User: An isoleucine on a helix of my target, a sulfurtransferase from Thiotrichales, sits surrounded by hydrophobic side chains from an antibody Fv. What else makes up this interface?

Target: MDNYNIDSEGFLLDFDSWDIKFCEHIADQEGILLSDKHFIIINFLREYYKKNHKSPAIRELVKSLKDKYGNEIGNSLFLQILFPVSPAVQAAKLAGLPKPKKCI

Starting Fv: VH: EVQLVESGAEVKKPGSSVKVSCKASGDSFSDLFISWVRQAPGQGLEWMGGIIIIFDFINYAQKFQGRVTITADESTSTAYMELSSLRSEDTAVYYCARELVELSDSGRLIFAMDVWGQGTTVTVSS VL: QSALTQPASVSGSLGQSVTISCTGSSSDIGRYGYVSWYQQHPGKAPNLMIYDTNRASGVSNRFSGSKSGNTASLTISGLQAEDEADYYCSSPYRNYPTVFGGGTKLTVL

Advisor: Every structure and binding effect here is computed, and none is measured. With each chain numbered sequentially, that isoleucine is target Ile81. The heavy chain covers it and nearby Leu77, Phe78 and Leu82, while the light chain meets the target from Asp28 to Leu33. Each step builds on the baseline, the best design so far.

User: Take heavy-chain D56I/F57L/N59R with light-chain Y32T. Phe57 packs against target Lys37, Phe78, Ile81 and Leu82; Asp56 and Asn59 graze target Lys37 and Leu33, respectively; Tyr32 contacts target Glu30, Gly31 and Val85. True or false: binding changes very little.

Advisor: False; predicted binding deteriorates sharply. No reliable pose emerges to show which substitution is responsible.

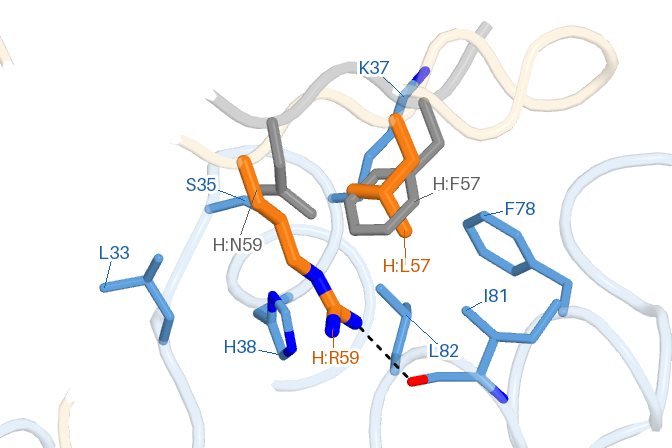
Heavy-chain F57L/N59R near target Leu33, Lys37 and Phe78, with old side chains gray, new ones orange and target residues blue. The close-ups each come from a single predicted structure, whose polar contacts are dashed; the description keeps to bonds found in a majority of the models.

User: Would you expect heavy-chain F57Y alone, on that same patch under CDR-H2, to help?

Advisor: Yes, it should help, and it becomes the baseline. Tyrosine keeps an aromatic ring against the same four target residues, so the contacts don't explain the gain.

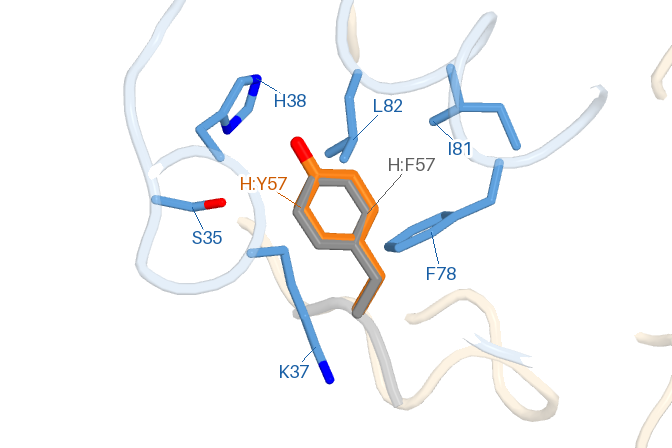
Heavy-chain F57Y beside target Lys37, Phe78, Ile81 and Leu82.

User: Any binding penalty from heavy-chain D56Y/Y57W/F111V with light-chain Y32L? Tyr57 covers that patch, Asp56 brushes target Lys37, Phe111 brushes target Ile81, and Tyr32 now hydrogen-bonds to the target's Gly31 backbone.

Advisor: Yes, a large predicted penalty, with no dependable pose. Tryptophan may be too bulky here, but four simultaneous substitutions obscure the cause.

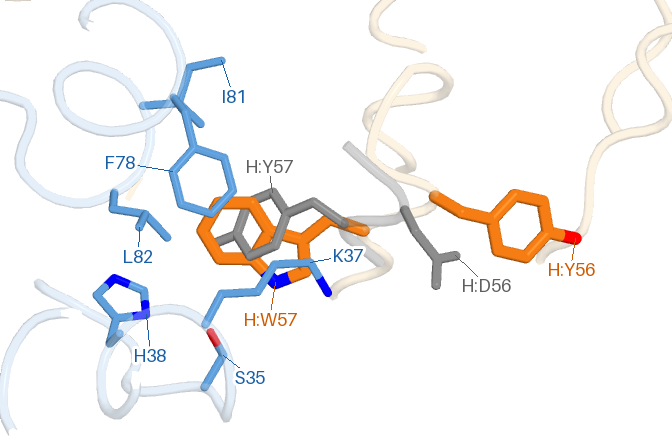
Heavy-chain D56Y/Y57W near target Lys37, Phe78 and Leu82.

User: Could heavy-chain I52F/L103R/D114S with light-chain P97L weaken the interaction? Ile52 rests against target Ile81; the others make no consistent contact in this baseline.

Advisor: Unlikely; it should strengthen it, and all four carry forward. Phe52 still meets target Ile81, and Arg103 in CDR-H3 gains a hydrogen bond to target Gln80. Ser114 and Leu97 make no lasting contact. The broader ring and the long polar arginine are plausible contributors, though this step isolates neither.

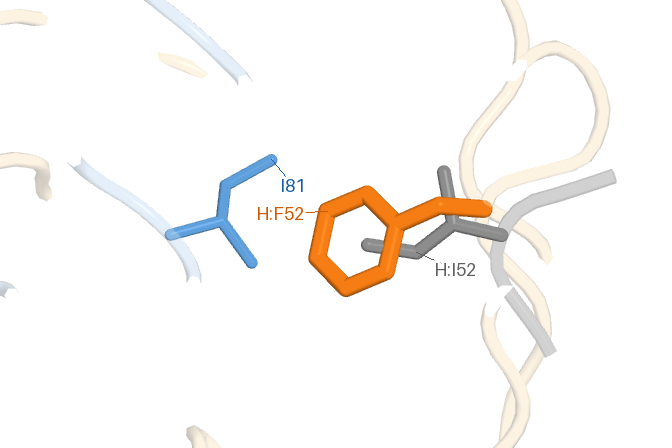
Heavy-chain I52F beside target Ile81.

User: True or false: heavy-chain F52I, removing just that ring from target Ile81, changes binding very little.

Advisor: False; modelled binding deteriorates, so Phe52 stays. Isoleucine still touches target Ile81, but the flat aromatic face probably covers it better.

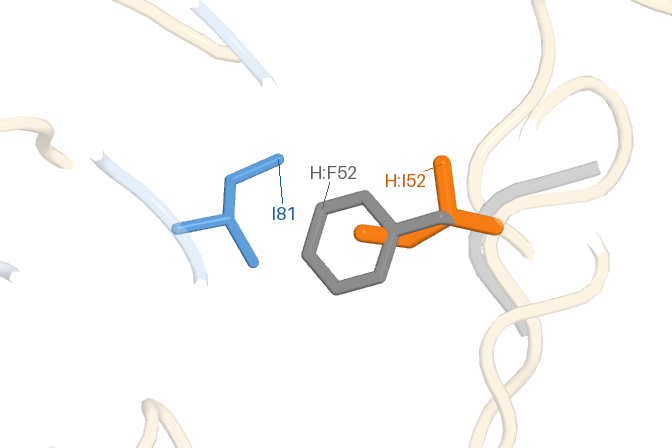
Heavy-chain F52I beside target Ile81.

User: Would you expect heavy-chain D56G/Y57L/G107E with light-chain Y96R to help? Asp56 and Tyr57 sit as before, the Gly107 backbone hydrogen-bonds to target Gln80, and Tyr96 lies against target Ile81 and Pro84.

Advisor: No, it should greatly hinder engagement. Leu57 loses target Phe78 and Ile81, while Arg96 trades target Pro84 for a hydrogen bond to the Leu33 backbone. Gly56 and Glu107 preserve the earlier contacts. Lost aromatic packing may outweigh new light-chain bonds to target Glu30 and Gly31.

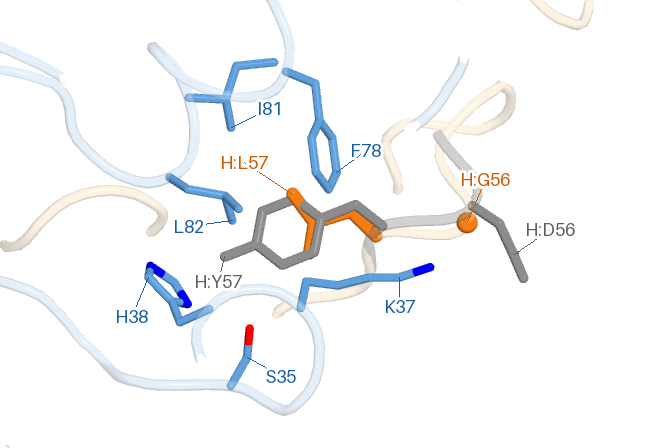
Heavy-chain D56G/Y57L near target Lys37, Phe78, Ile81 and Leu82.

User: Any penalty from heavy-chain F52I/Y57F/R103L with light-chain L97P? Phe52 and Tyr57 share target Ile81, Arg103 bonds to target Gln80, and Leu97 has no steady partner.

Advisor: Yes, a large computed penalty. Ile52 and Phe57 keep their packing partners, but Leu103 only skims target Gln80. Losing that hydrogen bond may compound the loss of the Phe52 ring.

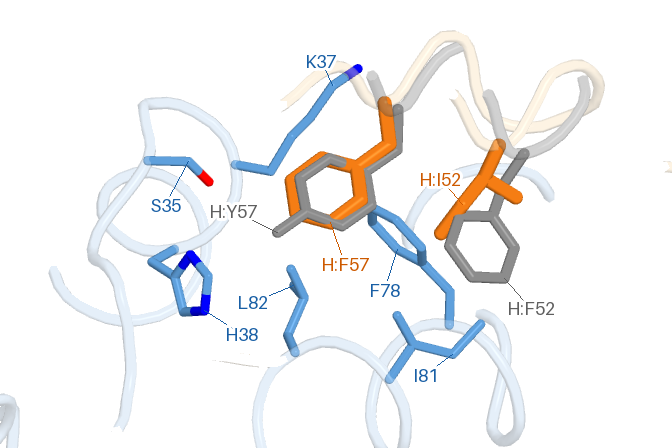
Heavy-chain F52I/Y57F near target Ser35, Phe78 and Ile81.

User: Could heavy-chain R103S/F111I with light-chain R94N/Y96L weaken the interaction? Arg94 forms a salt bridge with target Asp28, Arg103 bonds to target Gln80, and Tyr96 and, faintly, Phe111 touch target Ile81.

Advisor: Yes, the predicted weakening is severe. The salt bridge and hydrogen bond vanish, Leu96 loses target Pro84, and Ile111 makes no steady contact. The arginines' replacements probably lack the reach and charge for those partners, though individual costs are unresolved.

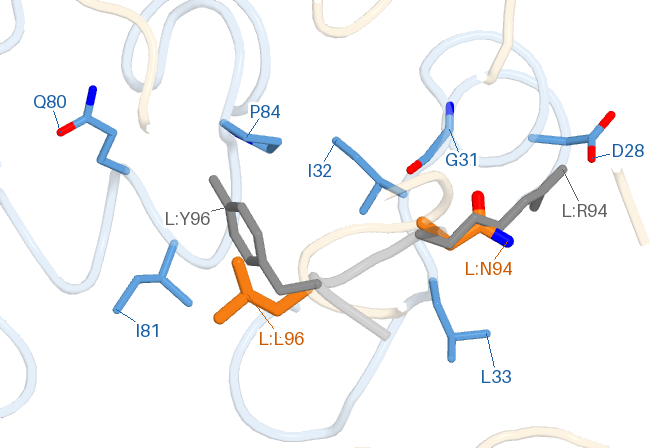
Light-chain R94N/Y96L near target Asp28, Gly31, Ile81 and Pro84.

User: Consider heavy-chain F52I/Y57F/R103D with light-chain P92D. The first three meet the target's helix around Gln80 and Ile81; Pro92 has no regular contact. True or false: binding changes very little.

Advisor: False; predicted binding falls steeply, leaving no trustworthy pose. Aspartate cannot donate arginine's hydrogen bond, and replacing proline might reshape CDR-L3, but these explanations are conjecture.

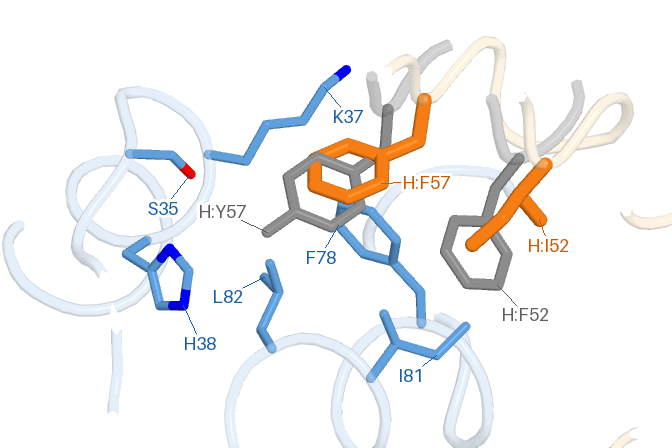
Heavy-chain F52I/Y57F near target Lys37, Phe78 and Ile81.

User: Would you expect heavy-chain I54N to help? Ile54 just reaches target Glu72.

Advisor: No, modelled engagement seems unaffected, so the baseline stands. Asparagine makes the same glancing contact, suggesting this position contributes little.

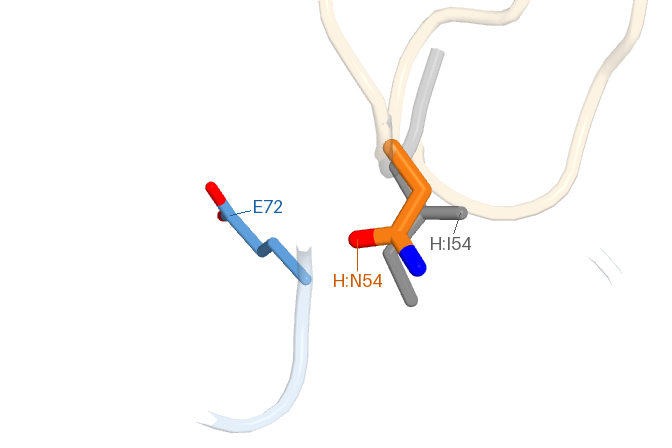
Heavy-chain I54N beside target Glu72.

User: Any penalty from heavy-chain F33Y/F52L/D56N with light-chain N95S? Phe33 lacks a steady contact, Phe52 meets target Ile81, Asp56 grazes target Lys37, and Asn95 hydrogen-bonds to the target's Leu33 backbone.

Advisor: Yes, a large one is predicted. Ser95 loses that bond and pairs backbone to backbone with target Gly31. Leu52 still meets target Ile81, which Tyr33 brushes. Losing the Asn95 amide and Phe52 ring could both matter.

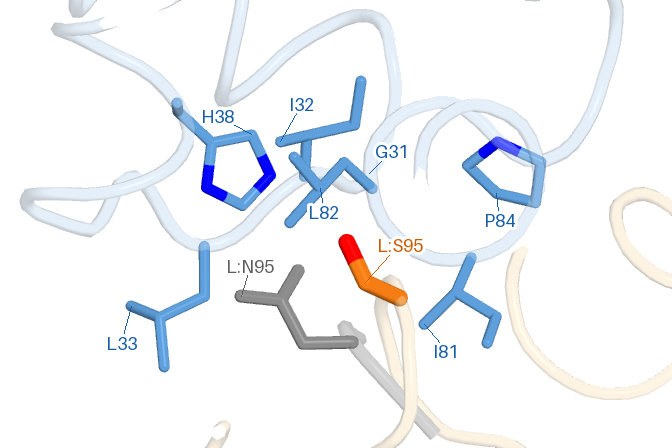
Light-chain N95S near target Gly31, Ile32 and Leu33.

User: Could heavy-chain Y57S weaken the interaction? Tyr57 still spans target Lys37, Phe78, Ile81 and Leu82.

Advisor: Yes, it is expected to weaken it greatly, and no convincing pose remains. Serine offers a hydroxyl without a ring, which suggests the ring is what this patch needs.

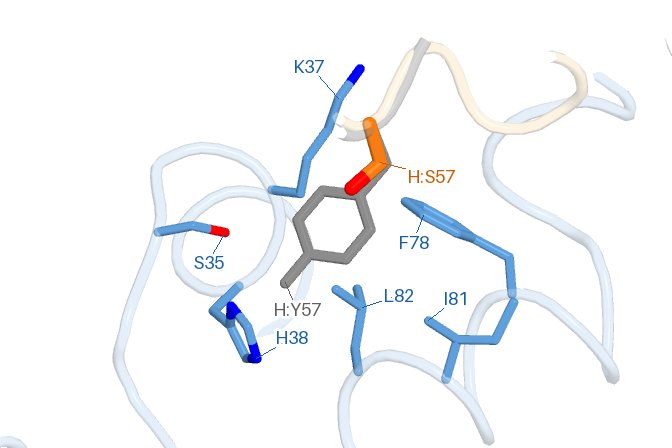
Heavy-chain Y57S laid onto the earlier design's pose, near target Lys37, Phe78, Ile81 and Leu82.

User: True or false: heavy-chain G107K, where glycine's backbone bonds to target Gln80, changes binding very little.

Advisor: True, as predicted; the baseline keeps glycine. The bond survives with lysine, presumably because it needs no particular side chain.

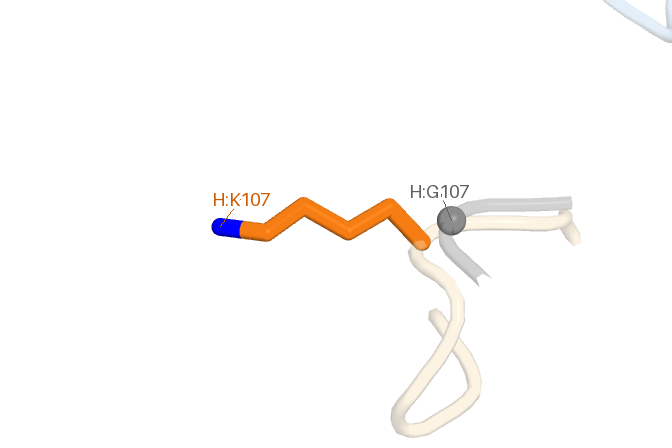
Heavy-chain G107K, with no target residue close enough to draw.

User: Would you expect heavy-chain Y57F, on the patch around target Phe78, to help?

Advisor: No, computed engagement stays about level, and Tyr57 remains. Phenylalanine keeps all four partners and adds target Ser35. Tyrosine's earlier advantage may depend on the surrounding residues.

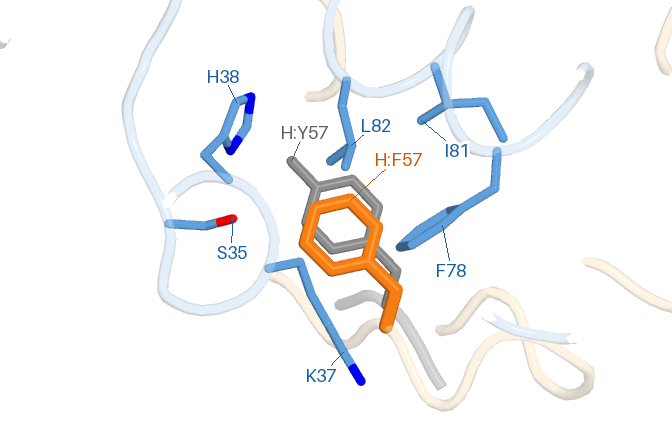
Heavy-chain Y57F beside target Ser35, Lys37, Phe78 and Ile81.

User: Any penalty from light-chain Y96I? This CDR-L3 tyrosine leans on target Ile81 and Pro84.

Advisor: None; it's a predicted bonus and joins the baseline. Ile96 itself hardly reaches target Ile81. However, heavy-chain Arg108 now bonds to the target's Pro84 backbone and packs against Val85, while light-chain Asn95 gains a bond to the target's Leu82 backbone. Removing the bulky ring may let these neighbors settle closer.

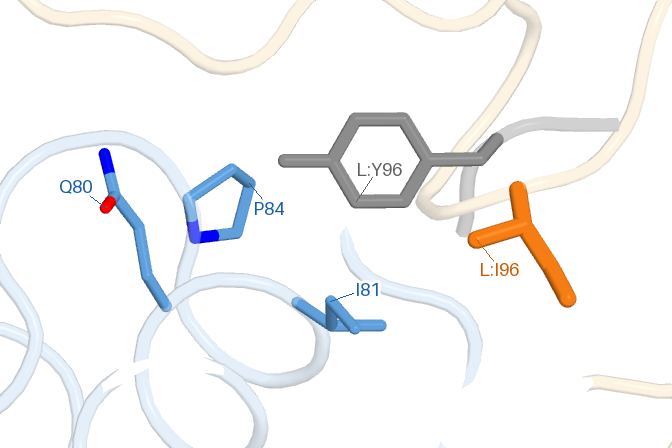
Light-chain Y96I near target Gln80, Ile81 and Pro84.

User: Could light-chain N95D weaken the interaction? Asn95 now hydrogen-bonds to target His38 and the backbones of Leu33, Ile81 and Leu82.

Advisor: Yes, predicted binding weakens greatly. Asp95 loses those bonds and merely rests against target Pro84, and heavy-chain Arg108 loses its backbone bond too. Aspartate matches asparagine in size but cannot donate hydrogen bonds, so it probably suits backbone carbonyls poorly.

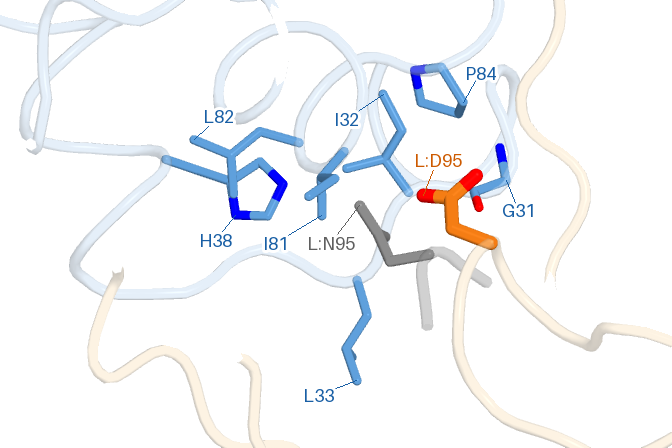
Light-chain N95D near target Leu33, His38, Ile81, Leu82 and Pro84.

User: Which design comes out best, and what does this target want?

Advisor: The best carries heavy-chain I52F/F57Y/L103R/D114S and light-chain Y96I/P97L. It is predicted to bind far better than the start, with a confidently modelled interface.

Final Fv: VH: EVQLVESGAEVKKPGSSVKVSCKASGDSFSDLFISWVRQAPGQGLEWMGGIFIIFDYINYAQKFQGRVTITADESTSTAYMELSSLRSEDTAVYYCARELVERSDSGRLIFAMSVWGQGTTVTVSS VL: QSALTQPASVSGSLGQSVTISCTGSSSDIGRYGYVSWYQQHPGKAPNLMIYDTNRASGVSNRFSGSKSGNTASLTISGLQAEDEADYYCSSPYRNILTVFGGGTKLTVL

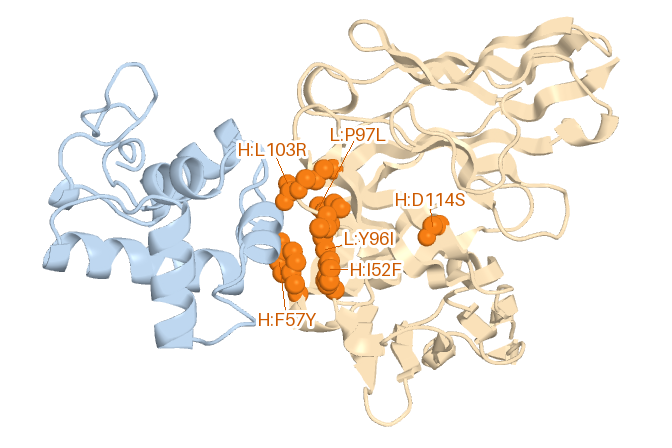
The final complex, with the target pale blue, the binder pale orange and side chains that differ from the start as orange spheres.

The predictions favor a hydrophobic cover over target Ile81 and its helix: heavy-chain Phe52, tyrosine or phenylalanine at 57, and the unvaried Phe55 and Leu109. Around it they favor hydrogen-bond donors, most clearly light-chain Asn95 against the target backbone, with isoleucine preferred to tyrosine next door at 96. Light-chain Arg94 reaches target Asp28, and heavy-chain Arg103 and Arg108 reach target Gln80 and Pro84, though no step isolates these arginines.

Heavy-chain positions 54 and 107 tolerate the single substitutions tried. The predictions argue against removing the rings at heavy-chain 52 or 57, and against replacing the amide at light-chain 95 with an acid.